# Side-chain changes in a nanobody against a DUF3168 protein

The surface covered by the starting nanobody centred on a strand and an adjoining long loop, bordered by a helix and further strands. It belonged to a DUF3168 domain-containing protein from an unclassified Symbiopectobacterium. All structures and binding outcomes here were computed predictions, and none was measured experimentally.

Target sequence: MTETDIHPLIAGIANGNVYPYIIPLNSEGEPAISPPWVVFSFVSQLSADVLCGPAETTSSVQFDIYAKTIAQARDIRSAVIAAVSPLAPAHQMLTQEFDTETALYRATAELQFID

Starting nanobody: QVQLQESGGGLVQAGGSLRLSCAASGNTSPILFMGWYRQAPGKERELVASIFHFFATAYADSVKGRFTISRDNAKNTVYLQMNSLKPEDTAVYYCAAVRLDPNHRIILGKKKPLYWGQGTQVTVSS

Predicted structure:
């Protein structure tokens, strides 16, 4: 599983502000777009042997939603989770915090995808 | 250390086309973001086009439909195809890149250091 399996499913969320790993930057190295936005990243991939059938690969993908309010961040996170449901994710972990560096709320979902 | 070298600038008449190239050298893997910026005389440097992880693209509204960014990973080169050029496109064009941070959460706090090319002049005459 790669970034091109995820991006098409969520590309319309947050008014199209969905990017792998990094968002557009201005010349100062700061965000060149306005919230809300979604960043997703593959944080680990683990392969396991199986006795019956092909080897399984578990990909852990983290989705970070940045927004001006926690309610908007959580709503967009729910939309992301719904949009990736065709990939049958397992083991979701949800967190949220205020990111002082951006002055935005961050809602995070880490999902596991087995293929 | 990443070094970026732009080429392909020049003088062109309005309605014409140019193709800019940005060749990356040095420790170029993995570069996850490359962008084209421009600075007109007396103006701030602005993001024009960007490419993320070799597939996702973004454009400034002023260039949508006229400019196309693309990447040749085999040559570590990013291109900006500029069509239907206008005098307002006259600027120094800079290429910039961000390398993958080991934490890959570049936006989680601090402004990020961009590696810059030297710039290439584009002049569009009427």
């Amino acid at each position: 599983m790669t970034e091109t399996d995820i991006h098409p499913l969520i590309a319309g969320i947050a008014n199209g502000n969905v990017y792998p790993y990094i968002i557009p930057l201005n010349s100062e190295g700061e965000p060149a777009i306005s919230p809300p936005w979604v960043v997703f990243s593959f944080v680990s991939q683990l392969s396991a042997d199986v006795l019956c059938g092909p080897a399984e690969t578990t990909s852990s993908v983290q989705f970070d939603i940045y927004a001006k309010t926690i309610a908007q961040a959580r709503d967009i996170r729910s939309a992301v989770i719904a949009a990736v449901s065709p990939l049958a994710p397992a083991h979701q972990m949800l967190t949220q915090e205020f990111d002082t560096e951006t002055a935005l709320y961050r809602a995070t979902a880490e999902l596991q995808f087995i293929d | 250390q990443v070094q970026l070298q732009e080429s392909g600038g020049g003088l062109v008449q309005a309605g014409g086309s140019l193709r800019l190239s940005c060749a990356a050298s040095g420790n170029t893997s993995p570069i996850l973001f490359m962008g084209w910026y421009r600075q007109a005389p007396g103006k701030e440097r602005e993001l024009v086009a960007s490419i993320f992880h070799f597939f996702a693209t973004a454009y400034a509204d002023s260039v949508k439909g006229r400019f196309t960014i693309s990447r040749d990973n085999a040559k570590n080169t990013v291109y900006l195809q500029m069509n239907s050029l206008k005098p307002e496109d006259t600027a120094v064009y800079y290429c910039a890149a961000v390398r993958l941070d080991p934490n890959h959460r570049i936006i989680l706090g601090k402004k990020k250091p961009l590696y810059w090319g030297q710039g290439t002049q584009v002049t569009v005459s009427s």

Residues were numbered sequentially along each chain, without an antibody numbering scheme. Each round modified the best design so far, called the parent.

## F52Y+F55L

In the binder's CDR2, Phe52 lay against target Tyr19, Pro20 and Ile22 through Pro24, while Phe55 covered target Glu3, Thr4, His7 and Pro20. The pair ranked far worse and was dropped. No reliable binding arrangement emerged. Burying a hydroxyl on a nonpolar patch or losing a ring beside the helix could have been responsible.

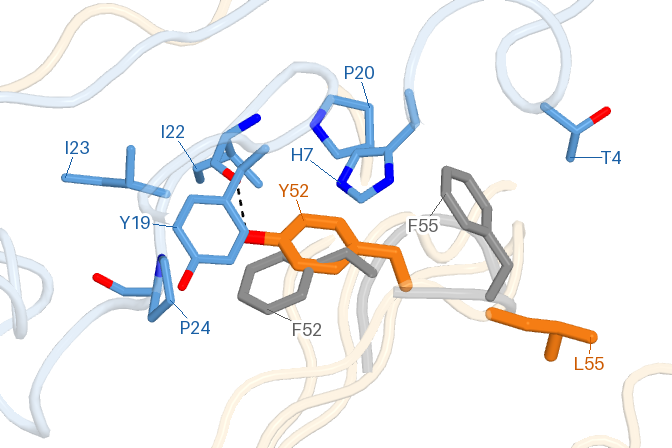
F52Y+F55L near target His7, Tyr19 and Pro20, with old side chains grey, new ones orange and target residues blue. Only one of the repeated predictions is pictured each time, with dashes for its possible hydrogen bonds; the text follows the consensus of the predictions, so the two can differ.

## F33Y+A58Y+K112Y

Binder Phe33 (CDR1) only grazed target Ile22 through Leu25, and Ala58 (CDR2) grazed target Tyr19 and Pro24. Lys112 (CDR3) contacted target Leu25 and made a backbone hydrogen bond with Gly29. Together the changes were predicted to strengthen binding, and this design became the parent.

Tyr33 settled against target Ile22, Pro24 and Leu25, hydrogen-bonding to the Leu25 backbone. Tyr58 covered target Tyr19, Pro24 and Ile33, while Tyr112 kept the lysine's contacts and added target Ile22. Broad rings probably suited this nonpolar stretch, although no single tyrosine could be credited.

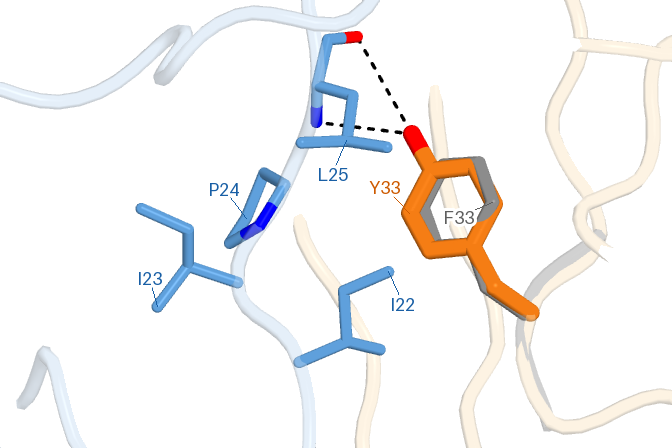
F33Y beside target Ile22, Ile23, Pro24 and Leu25.

## L32F+L114E

Binder Leu32 (CDR1) rested on target Tyr21, and Leu114 (CDR3) on target Ser27. The combination was predicted to be harmless but no better, so the parent stayed. Phe32 added target Pro20, whereas Glu114 made no lasting contact and binder Tyr33 lost some packing. Gains and losses may have cancelled.

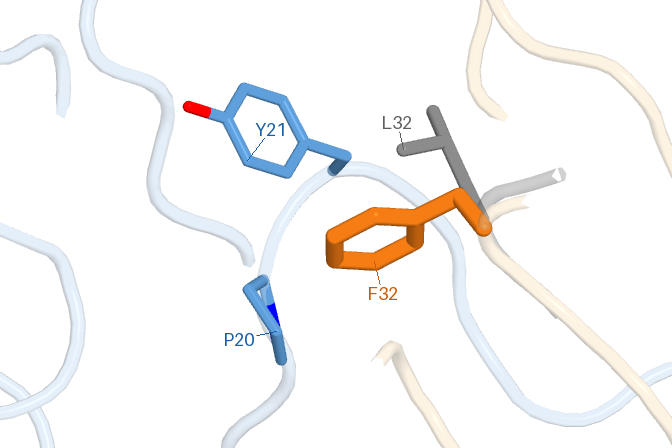
L32F beside target Pro20 and Tyr21.

## R105P+I106V

In this parent's CDR3, Arg105 met target Val43 and Ile106 met target Ile22. The ranking hardly moved, and neither change was kept. Pro105 disengaged and Val106 contacted target Tyr21 instead, suggesting that the arginine's contact was dispensable.

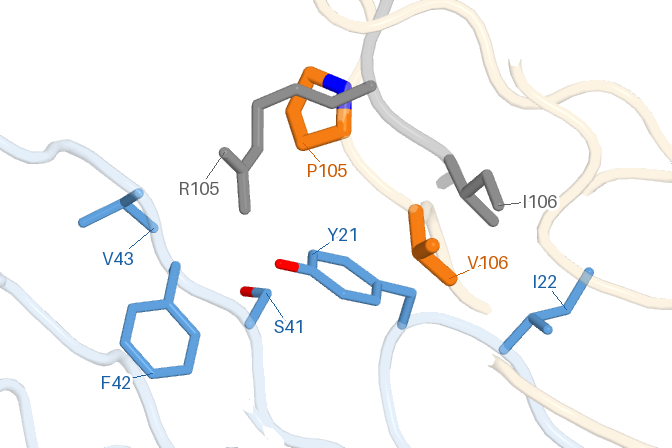
R105P+I106V near target Tyr21, Ile22 and Val43.

## G109P+L114K

Binder Gly109 (CDR3) brushed target Glu101 and Thr102, while Leu114 lay on target Ser27. These changes were expected to hurt and were discarded. Pro109 skimmed target Gly29, and Lys114 found no stable partner. Binder Tyr33 and Tyr37 also lost packing against target Leu25. Proline may have restricted the CDR3 backbone, but its effect was not isolated.

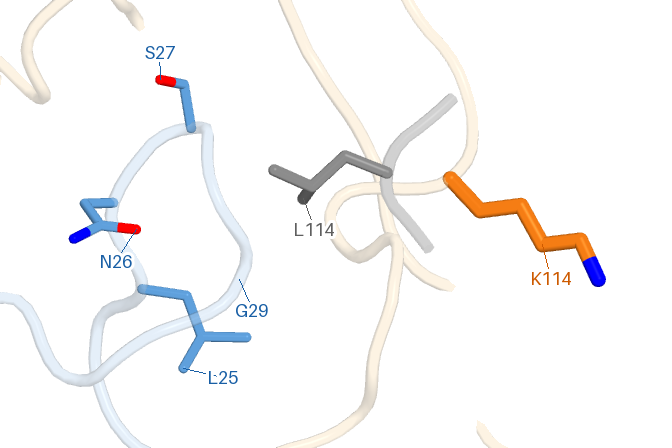
L114K near target Leu25, Asn26, Ser27 and Gly29.

## L114I

Binder Leu114, the neighbour of target Ser27, was next changed alone. Predicted binding was essentially unaltered, and leucine remained. Ile114 only brushed target Asn26, Ser27 and Gly29, so snug packing here seemed to matter little.

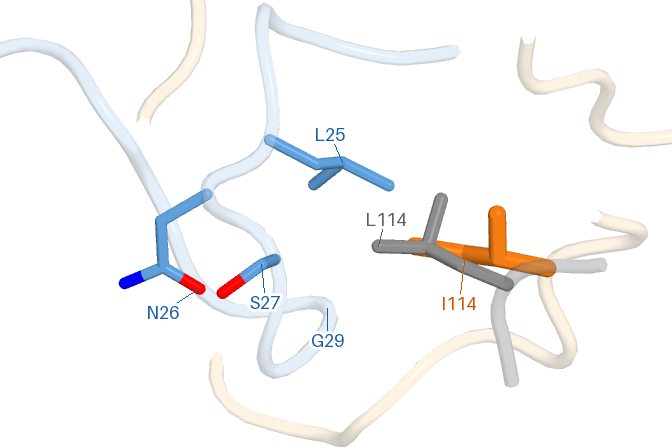
L114I near target Asn26, Ser27 and Gly29.

## R105L+L114T

Binder Arg105 and Leu114 contacted target Val43 and Ser27, respectively. The variant ranked worse than the parent and was set aside. Leu105 grazed target Ser41, and Thr114 held no contact. Both positions had tolerated other replacements, so the cost may have been indirect: binder Tyr33 lost packing with target Leu25, and binder Val98 with target Ile22.

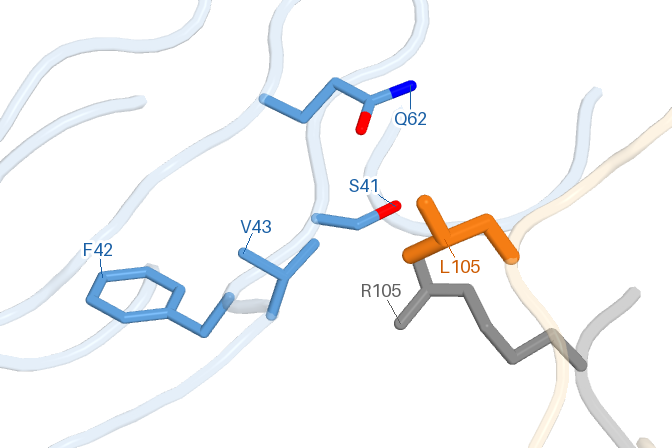
R105L near target Ser41, Val43 and Gln62.

## A56V

Binder Ala56, in CDR2, scarcely reached target His7 and Pro20. Valine was predicted to be helpful and entered the parent. It fitted against target His7, Tyr19 and Pro20, probably filling space between helix and strand that alanine had left open.

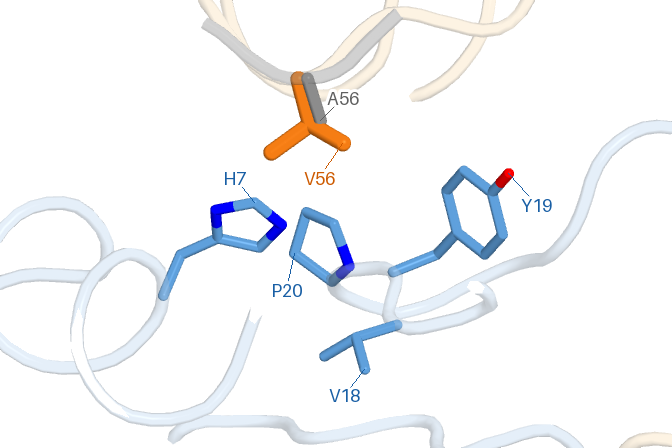
A56V among target His7, Val18, Tyr19 and Pro20.

## V98P

Binder Val98, at the base of CDR3, leaned on target Ile22. Proline ranked about level with it and was not adopted. Pro98 retained Ile22 and added target Leu25, suggesting that either compact nonpolar residue would serve.

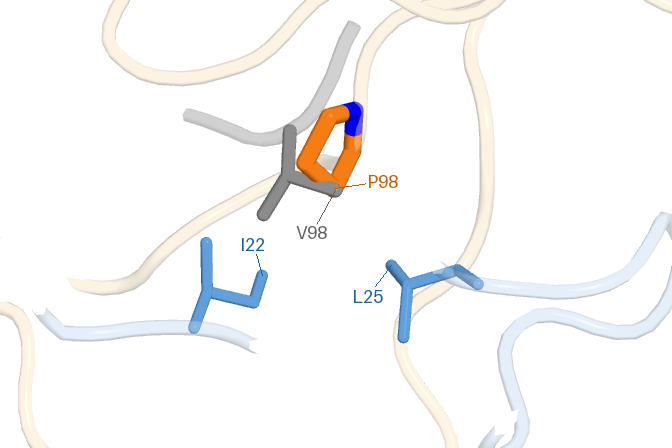
V98P beside target Ile22 and Leu25.

## F54L+G109R

Binder Phe54 (CDR2) had no persistent target contact, and Gly109 just reached target Thr102. The pair was expected to help and was carried forward. Neither Leu54 nor Arg109 engaged the target consistently, so the contacts did not explain the gain or show which change supplied it.

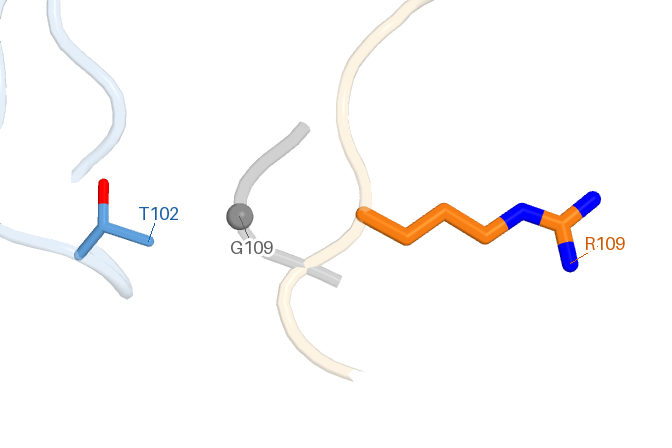
G109R near target Thr102.

## F55V+V56W

Binder Phe55 covered target Glu3, Thr4 and His7, beside Val56 on target His7, Tyr19 and Pro20. Exchanging large for small and small for large was predicted to weaken binding, and the parent was retained.

Val55 lost contact, while Trp56 took over the helix surface but left target Tyr19. Binder Leu32, His53 and Val98 also lost packing. The relocated bulk may have shifted the nanobody's seating.

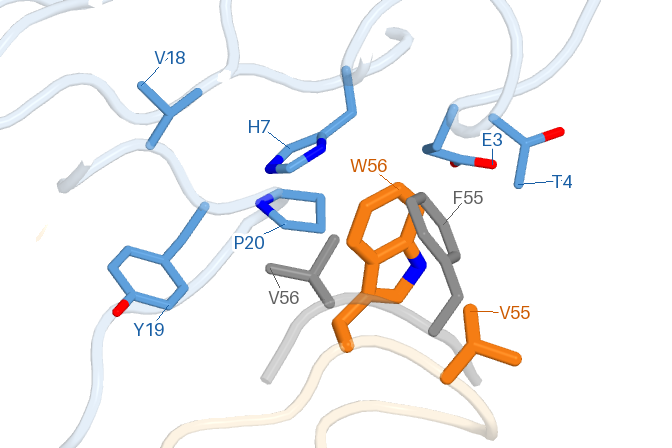
F55V+V56W near target Glu3, Thr4, His7, Tyr19 and Pro20.

## K111Q

Binder Lys111, in CDR3, lay alongside target Glu30. Glutamine was expected neither to help nor to hurt, and was not kept. Gln111 hydrogen-bonded to the backbone of target Glu28 and contacted Gly29 and Glu30. Positive charge thus appeared unnecessary here, despite the acidic neighbours.

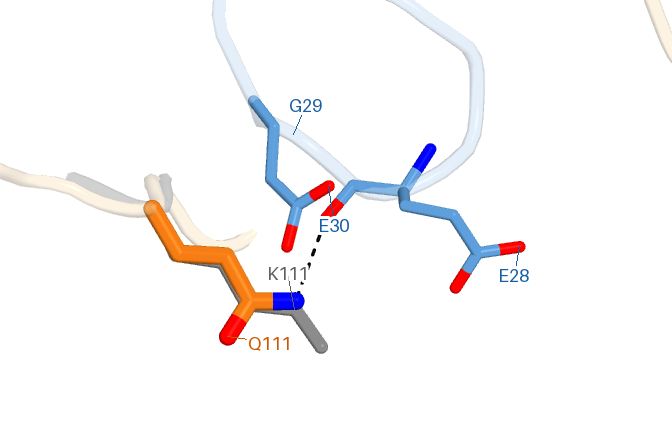
K111Q beside target Glu28, Gly29 and Glu30.

## L108I

Binder Leu108, in CDR3, nestled against target Ile23, Trp37 and Tyr66, with its backbone hydrogen-bonded to Tyr66. The change was predicted to be harmless, without an advantage that would replace the parent. Ile108 traded target Trp37 for Ile22 and Val39 while keeping the hydrogen bond. This hydrophobic patch apparently accepted either isomer.

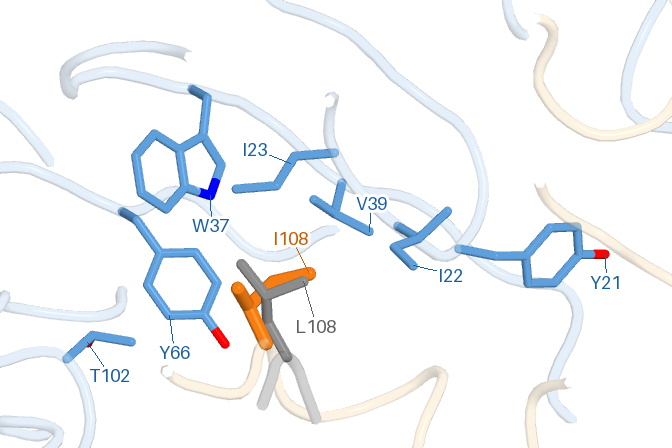
L108I among target Ile22, Ile23, Trp37, Val39 and Tyr66.

## F52Y+V56N+L108I

Binder Phe52 spanned target Tyr19, Pro20 and Ile22 through Pro24. Val56 met target His7, Tyr19 and Pro20, and Leu108 met target Ile23, Trp37 and Tyr66. The combination was predicted to be harmful and was rejected.

Tyr52 contacted only target Tyr21, Asn56 disengaged, and Ile108 stayed on its patch. Binder Arg109 gained a salt bridge to target Glu101, which did not offset the losses. Because L108I alone had been neutral, the added polarity in CDR2 was the likelier cause.

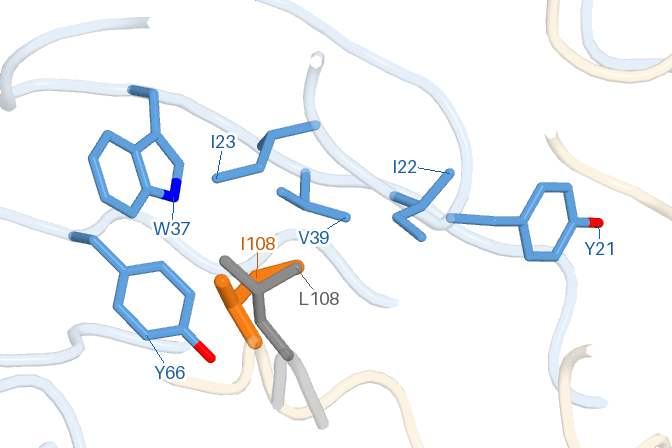
L108I near target Ile23, Trp37, Val39 and Tyr66.

## L32I+Y58N

Binder Leu32 touched target Tyr21, and Tyr58 lay across target Tyr19, Pro24 and Ile33. This design ranked worse, leaving the parent in place. Ile32 moved to target Ile22, while Asn58 hydrogen-bonded to target Tyr19 and kept Pro24 but lost Ile33. The new bond may not have repaid the lost ring surface, though L32I could also have contributed.

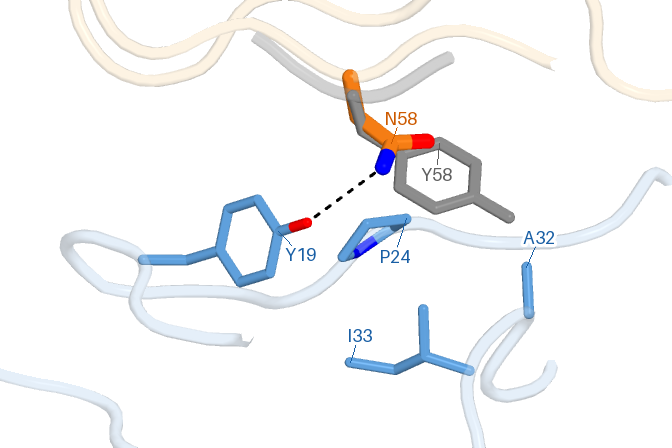
Y58N near target Tyr19, Pro24 and Ile33.

## F55G+R105P+K110G

Binder Phe55 covered target Glu3, Thr4 and His7, and Arg105 now hydrogen-bonded to target Gln62. Lys110 (CDR3) skimmed target Gly29 through Pro31 and Glu101. The changes were expected to hurt and were not retained.

Gly55 and Pro105 lost contact, Gly110 remained marginal, and binder Arg109 came near the like-charged target Arg106. Since R105P had been tolerated in an earlier pair, removal of the Phe55 ring was a plausible but unisolated cause.

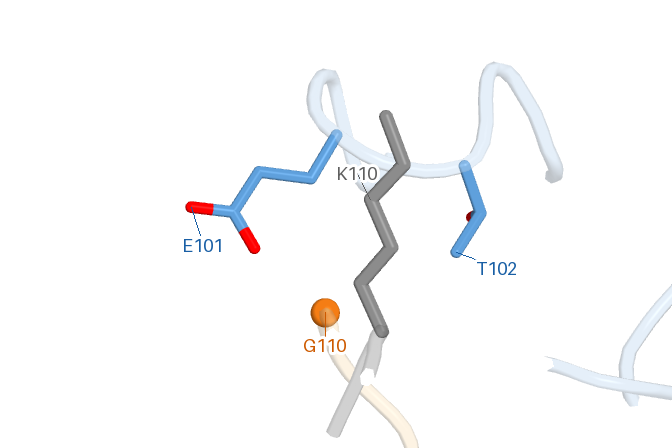
K110G near target Glu101 and Thr102.

## What the target wanted from a binder

The best design carried F33Y+F54L+A56V+A58Y+G109R+K112Y. It ranked far better than the start, and its interface was predicted with confidence.

Final nanobody: QVQLQESGGGLVQAGGSLRLSCAASGNTSPILYMGWYRQAPGKERELVASIFHLFVTYYADSVKGRFTISRDNAKNTVYLQMNSLKPEDTAVYYCAAVRLDPNHRIILRKKYPLYWGQGTQVTVSS

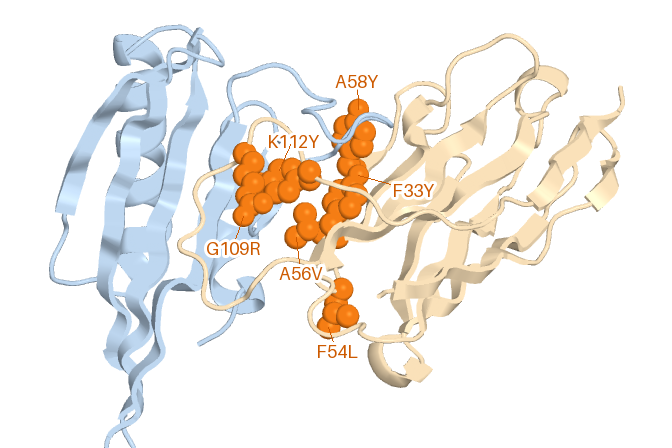
The final complex, with the target pale blue, the binder pale orange and side chains differing from the start as orange spheres.

The predictions favoured close, largely nonpolar coverage of target Tyr19 through Leu25. Binder Phe52 lay at its centre, with tyrosines at 33, 58 and 112, favoured as a group, around it. Toward the target helix, the preferred arrangement was a ring at binder position 55 and a compact hydrophobic residue at 56, where valine gave the only gain traced to a single change.

Leucine or isoleucine suited binder position 108, facing target Ile23 and Tyr66. Binder Tyr33, Tyr112 and framework Tyr37 held the target loop by hydrogen bonds to its backbone. Leu54 and Arg109 were favoured together for no evident reason, while binder positions 98 and 111 allowed some variation.

The predictions argued against tyrosine at binder position 52, shrinking Phe55, tryptophan or asparagine at 56, and asparagine at 58, although each was tested only alongside other changes. A new hydrogen bond or salt bridge did not rescue designs that gave up this central packing.